The starting design is an 80-residue helical minibinder that rests its first and fourth helices against a MarR family DNA-binding transcriptional regulator.

Target sequence: MTRWLTDDEMRAWLGYRRLRTLLDLQITRDLAADSGLSDADYDVLSTVSDAPGHRMRLGELAAEIKWSVSRLSHHVSRMGQRGLVTRDDCASDGRSATVVLTDEGWATIQAAAKLHVASVRRHFVDLLDPADLAALSTIAGKVLAHLEQVTPPDAARRATPRTERDKPPAT

Starting binder sequence: SERLRFRRFVEENLDVLKDLVDFLFDEKQAKIFKKFLEEVAKAENGEVDEETLKEFMQFLKENPDAEDLFDDLWDMARRQ

Modelled complex:
Amino acid sequence: MTRWLTDDEMRAWLGYRRLRTLLDLQITRDLAADSGLSDADYDVLSTVSDAPGHRMRLGELAAEIKWSVSRLSHHVSRMGQRGLVTRDDCASDGRSATVVLTDEGWATIQAAAKLHVASVRRHFVDLLDPADLAALSTIAGKVLAHLEQVTPPDAARRATPRTERDKPPAT
Amino acid sequence: SERLRFRRFVEENLDVLKDLVDFLFDEKQAKIFKKFLEEVAKAENGEVDEETLKEFMQFLKENPDAEDLFDDLWDMARRQ
């Protein structure tokens, strides 16, 4: 038997879904306006900047940001043309390529991170009082703990191969 | 499928997505992107008009910023 959501449960669920989408779109807009970066640019730069030596193997980076190696390789090449990263090909095997943050890439992510935090505060964090933040952390903790048990990260990355025909070409 | 998820995402957020595109791109570029989004939202069976799709794919090839936004939107739709 289907146990449908109550009106209050539906309102909370739809509110969460709508909030997530609209906040993501606003952050995308601000990142482009403030720093000239896509979300993908920011994810690559922030992830590599956190790695020792500001360098990270292509395969590890793809796994960390949950992209295919092919997609990441394409995006990194375009970021390289913009001077943000370089690709250090230590071997003929593309999986051993290393993504290296340039001095310009490092300066870019340092400035972008500050502006990104300001954007997150303006559109989300500063709208909440301490009780709201505590409730949000509690809610996230409950749901994430459950999700991490039912969908182990390693199994999820490998269990559902995506075909290129499900995605429009050019991406 | 991912195409149906993307179609639903676009349909549910069409006005916001068109405003975002207008903010990020000039009038000619934005018109191409918005036409694609409108056709996606209308395509209940997942079939976007072939000529619109070809025009959009060429536009992405010529405009790296547009390709980046499309990829970001695709990723958001997958999270739905």

The binder's first helix lays mostly nonpolar side chains along the target's Thr21, Leu22, Leu25, Arg29 and Ala33. Its largely acidic fourth helix faces the target's Arg71, His74 and Arg78 and reaches across to Asp24 and Asp39. All structures and outcomes here come from computation, so they are plausible predictions that no experiment has checked. Each mutant is compared with the baseline, the best design up to that point.

## Aspartate 68 to tryptophan

The binder's Asp68 lies against the target's Ser38 and forms a salt bridge with its Arg78, though close to its like-charged Asp41. With tryptophan here, predicted binding is weaker. The ring settles on the target's Arg71 and the binder shifts. Losing the salt bridge and accommodating a bulky ring probably cost more than escaping Asp41 saves.

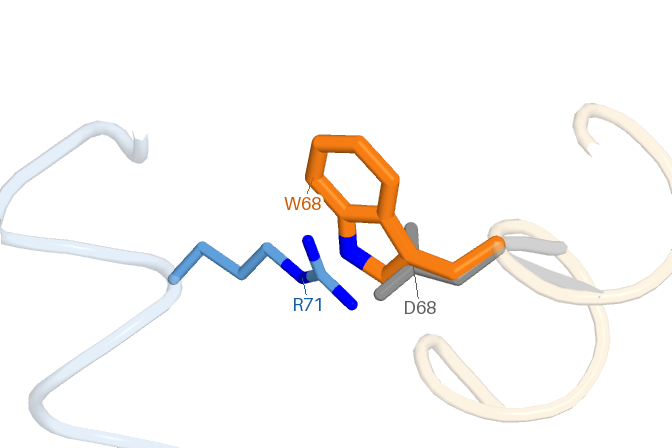
Aspartate 68 to tryptophan near the target's Arg71, with the old binder overlaid on the new pose, the old side chain gray, the new one orange and target residues blue. Dashes in these pictures mark polar contacts in a single prediction; only those that persist from model to model count as bonds in the text.

## Leucine 73 to tyrosine, tryptophan 74 to glutamine

The binder's Leu73 only grazes the target's Leu25, and Trp74 has no lasting contact with the target. The pair of mutations is predicted to be neutral. Tyr73 packs against Leu25, while Gln74 stays unengaged. Either both changes matter little or their effects cancel.

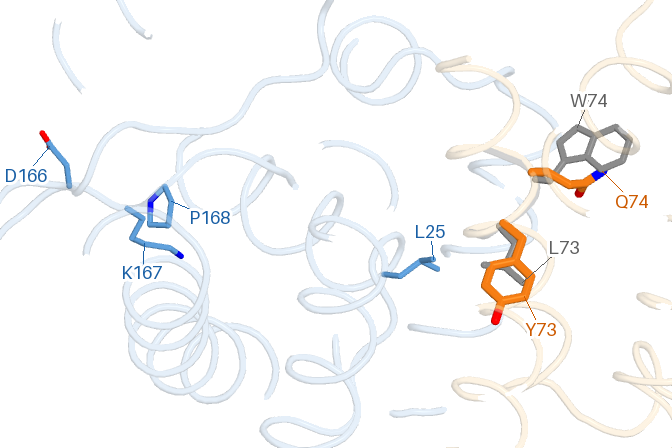
Leucine 73 to tyrosine and tryptophan 74 to glutamine, with the target's Leu25, Asp166, Lys167 and Pro168.

## Methionine 76 to isoleucine

The binder's Met76 rests on the target's Asp24 and Leu25. The isoleucine mutant ranks higher and becomes the baseline. It keeps both partners, and the binder's Asp72 now also touches the target's Ser38, although a backbone hydrogen bond from binder Pro64 to target Arg78 disappears. A compact, branched side chain may fill this site with less flexibility to give up than methionine.

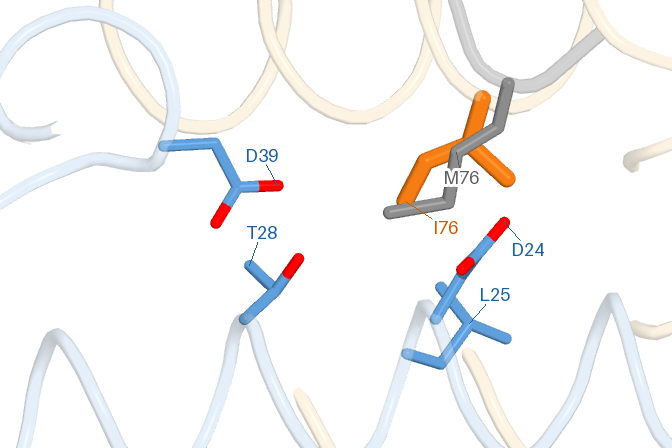
Methionine 76 to isoleucine, with the target's Asp24, Leu25, Thr28 and Asp39.

## Valine 16 to glutamine, leucine 73 to proline

In the baseline, the binder's Val16 contacts the target's Leu22, and Leu73 skims its Leu25. Predicted binding of this mutant is much weaker, and no reliable pose emerges. Glutamine brings a polar group to a greasy patch, and proline tends to break helices, so either could be responsible.

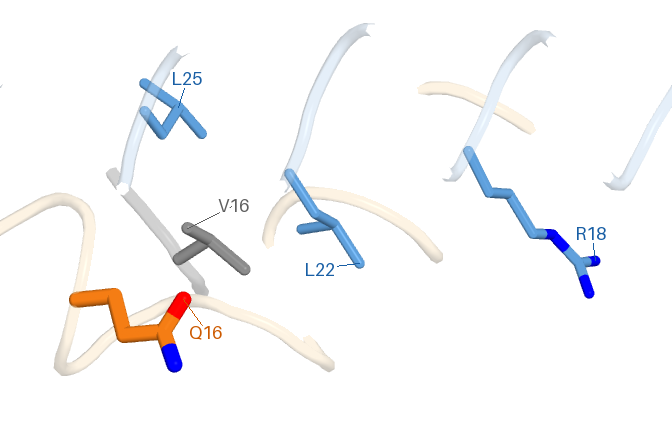
Valine 16 to glutamine, with the target's Arg18, Leu22 and Leu25.

## Leucine 73 to phenylalanine, arginine 79 to leucine

The binder's Leu73 sits at the edge of the target's Leu25. Its Arg79 forms a salt bridge with the target's Asp24 and a backbone hydrogen bond to the target's Arg20. Together the mutations are predicted to be strongly deleterious. Phe73 packs on Leu25 and Leu79 keeps the backbone bond, but the salt bridge is gone. Since a similar ring at 73 was tolerated earlier, the lost charge is the likelier cause, though it is not isolated.

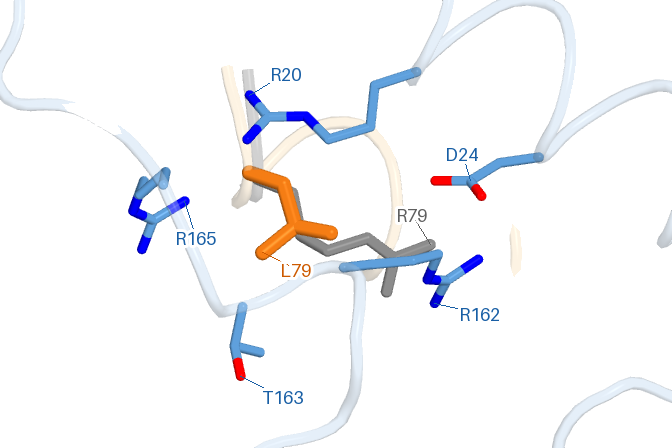
Arginine 79 to leucine, with the old binder overlaid on the new pose and the target's Arg20, Asp24, Arg162, Thr163 and Arg165.

## Aspartate 75 to glutamate

The binder's Asp75 pairs with the target's Arg71. Lengthening it to glutamate is predicted to be harmless but brings no gain, so the baseline stands. The salt bridge survives, suggesting that the flexible arginine accepts an acid of either length.

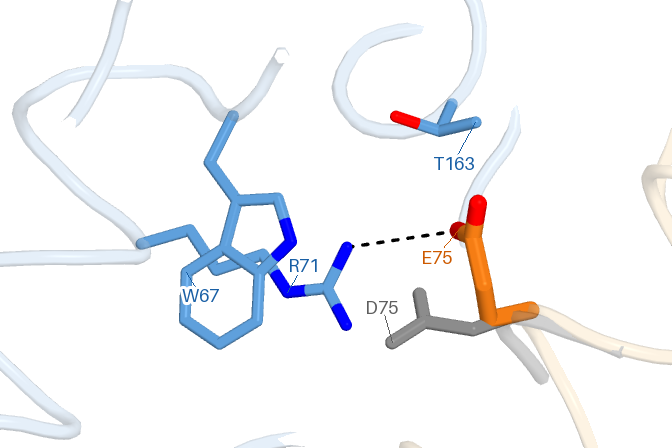
Aspartate 75 to glutamate, with the target's Trp67, Arg71 and Thr163.

## Aspartate 72 to tyrosine

The binder's Asp72 nestles against the target's Ser38 and like-charged Asp39, hydrogen bonding to the backbone of Asp39 and Ala40. The tyrosine mutant ranks lower. Tyr72 bonds to the target's Thr28 instead, the binder shifts, and its Asn13 lets go of the target's Arg18. A small carboxylate appears to grip that backbone in a way a large ring cannot.

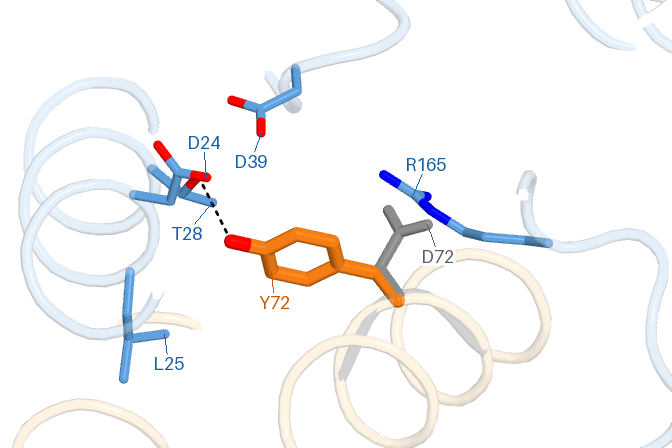
Aspartate 72 to tyrosine, with the old binder overlaid on the new pose and the target's Asp24, Leu25, Thr28, Asp39 and Arg165.

## Leucine 24 to arginine, aspartate 68 to glutamine

The binder's Leu24 touches the target's Ala32, while Asp68 now bridges to the target's Arg78 and Arg82. This combination is predicted to be very harmful, leaving no dependable pose. It puts a charge at a nonpolar contact and removes an acid from a basic patch. The latter fits the earlier loss with tryptophan at 68, but the blame cannot be divided.

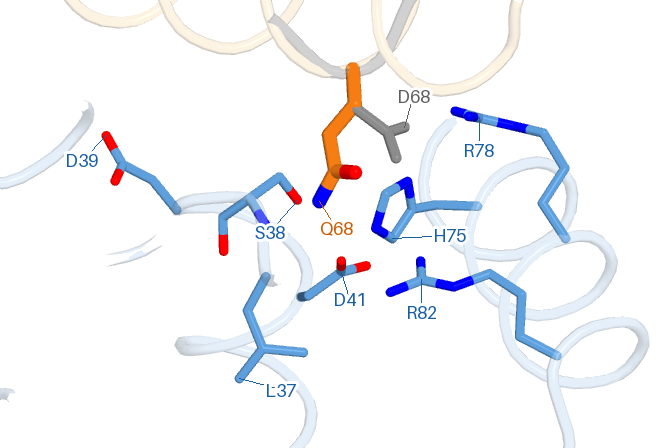
Aspartate 68 to glutamine, overlaid on the baseline pose, with the target's Leu37, Ser38, Asp39, Asp41, His75, Arg78 and Arg82.

## Leucine 73 to glutamate

The binder's Leu73, in only glancing contact with the target's Leu25, now changes alone. Predicted binding is far weaker, and the binder finds no convincing placement. So light a contact hardly explains the loss. Leucine may also support the binder's own core, where a charge would be costly.

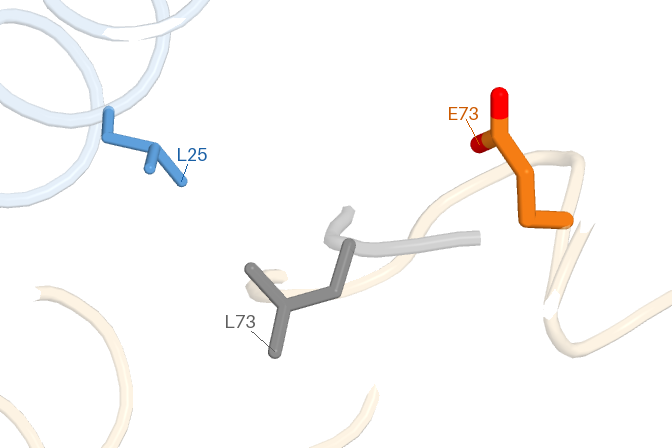
Leucine 73 to glutamate, overlaid on the baseline pose, with the target's Leu25.

## Aspartate 71 to asparagine, arginine 79 to valine

The binder's Asp71 forms a salt bridge with the target's Arg78, as its Arg79 does with the target's Asp24. The mutant ranks far lower, with its pose unresolved. Both replacements remove a paired charge, and valine also suits a helix poorly. Both mutants lacking Arg79 thus fare badly, though each carries another mutation.

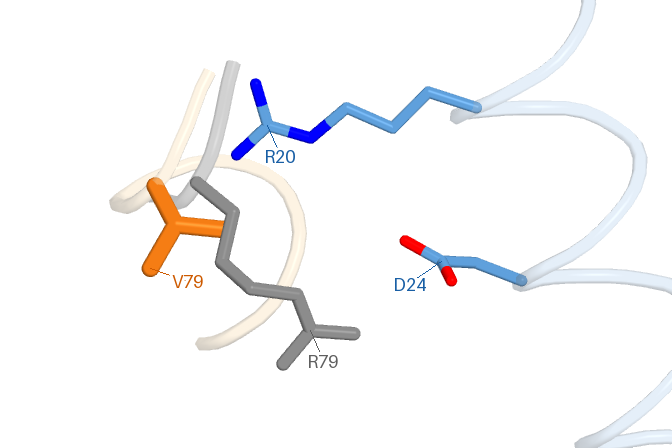
Arginine 79 to valine, overlaid on the baseline pose, with the target's Arg20 and Asp24.

## Asparagine 13 to tryptophan

The binder's Asn13 hydrogen bonds to the target's Arg18. Tryptophan leaves predicted binding essentially unchanged and is not retained. Its ring spreads over the target's Arg18, Thr21 and Leu22, and this packing seems to repay the lost hydrogen bond without exceeding it.

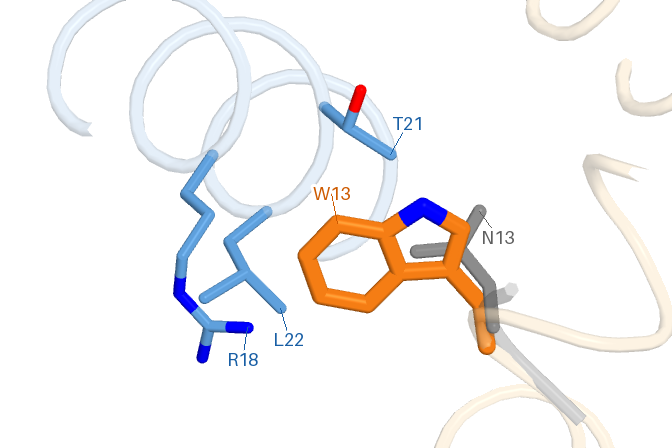
Asparagine 13 to tryptophan, with the target's Arg18, Thr21 and Leu22.

## Leucine 20 to isoleucine

The binder's Leu20 leans on the target's Arg29. Isoleucine here is predicted to be deleterious. It touches the target's Thr28 as well as Arg29, but the binder adopts a different pose. Branching next to the backbone may fit poorly in the original arrangement.

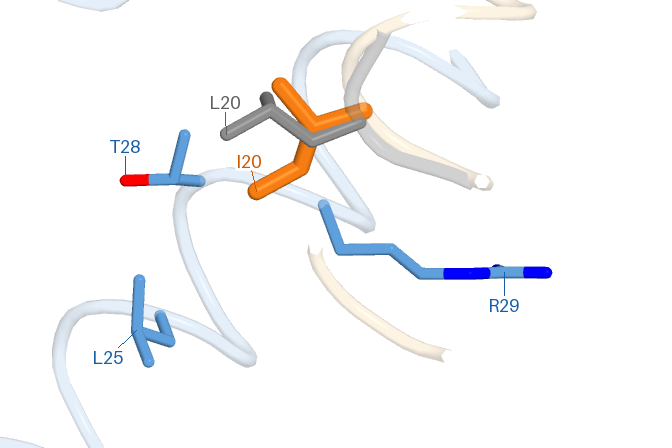
Leucine 20 to isoleucine, with the old binder overlaid on the new pose and the target's Leu25, Thr28 and Arg29.

## Phenylalanine 9 to leucine

The binder's Phe9 covers the target's Thr21. The leucine mutant ranks about level with the baseline, which stays. Leu9 only brushes Thr21, so the ring's packing probably contributes little, or is offset by small adjustments elsewhere.

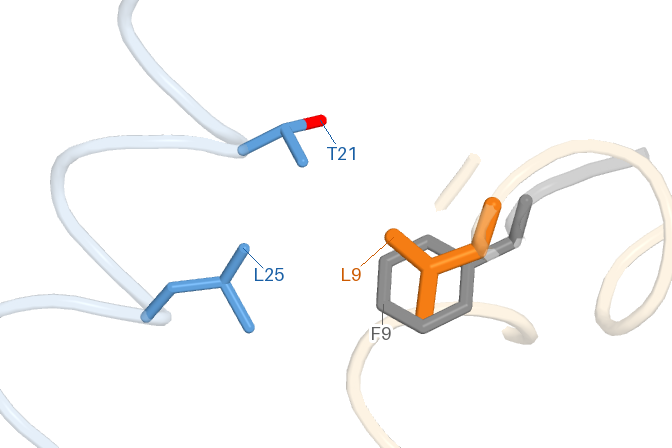
Phenylalanine 9 to leucine, with the target's Thr21 and Leu25.

## Proline 64 to aspartate, arginine 78 to methionine

The binder's Pro64 scarcely reaches the target's Arg78, and the binder's own Arg78 lies near the target's like-charged Arg71. The mutations are jointly predicted to be beneficial, and this mutant becomes the baseline. The pose shifts, the backbone of Asp64 hydrogen bonds to the target's Arg78, and Met78 makes no persistent target contact. Adding an acid and removing a base both plausibly suit this arginine-rich surface, but neither can be credited alone.

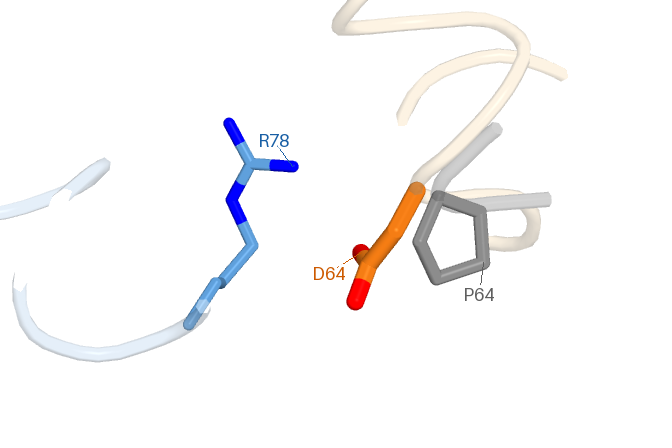
Proline 64 to aspartate, with the target's Arg78.

## Leucine 20 to isoleucine, leucine 53 to tyrosine

The binder's Leu20 rests on the target's Arg29, while Leu53, in the third helix, has no regular target partner. Predicted binding becomes much weaker. Ile20 again meets the target's Thr28 and Arg29, and Tyr53 reaches Pro168 and Thr171 at its C-terminal end. The binder shifts, losing hydrogen bonds to the target's Arg18 and His74. Isoleucine was already unfavorable alone, and tyrosine may add to the disturbance.

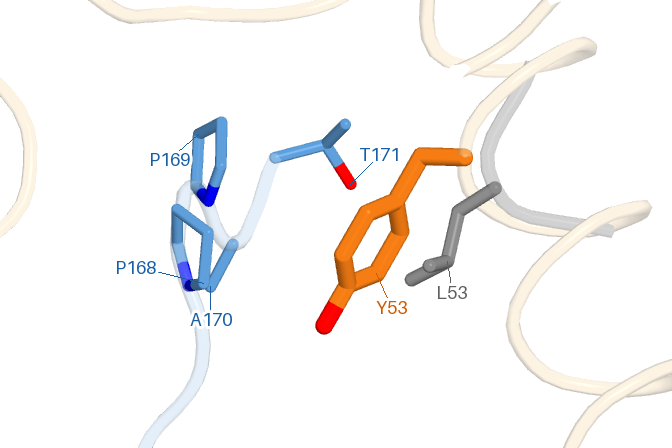
Leucine 53 to tyrosine, with the target's Pro168, Pro169, Ala170 and Thr171.

## The resulting design

The best design carries methionine 76 to isoleucine, proline 64 to aspartate and arginine 78 to methionine. It ranks far higher than the start, and its interface is modelled with confidence.

Final binder sequence: SERLRFRRFVEENLDVLKDLVDFLFDEKQAKIFKKFLEEVAKAENGEVDEETLKEFMQFLKENDDAEDLFDDLWDIAMRQ

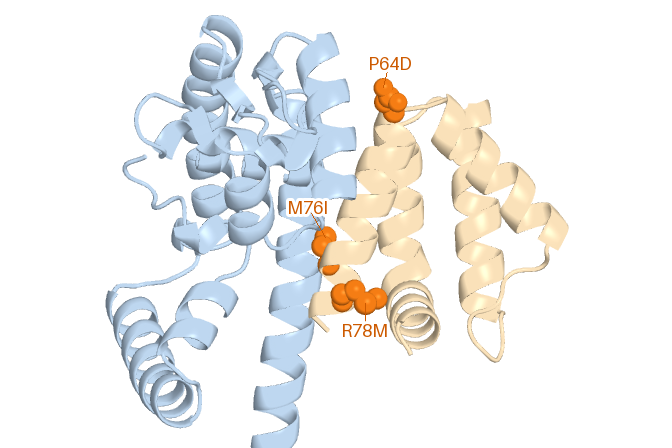
The final complex, with the target pale blue, the binder pale orange and side chains that differ from the start as orange spheres.

The predictions favor a binder that covers the target's strip from Thr21 to Ala33 with nonpolar side chains. Isoleucine is preferred to methionine at binder position 76, beside the target's Asp24 and Leu25, but leucine is preferred to isoleucine at 20, against its Arg29. Position 73 appears to need a largely hydrophobic, helix-compatible residue, while 9 and 13 allow some latitude.

Facing the target's Arg71, Arg78 and Arg82, the predictions favor acids: aspartate at binder position 68, either acid at 75 and, less certainly, aspartate at 64 and 71 with an uncharged residue at 78. The binder's Asp72 is favored against the backbone of the target's Asp39 and Ala40, and its Arg79 is probably worth keeping opposite the target's Asp24. The changes to avoid are large rings at binder positions 68 and 72, glutamate at 73 and, on the evidence of paired mutations, proline at 73 or polar residues at 16 and 24.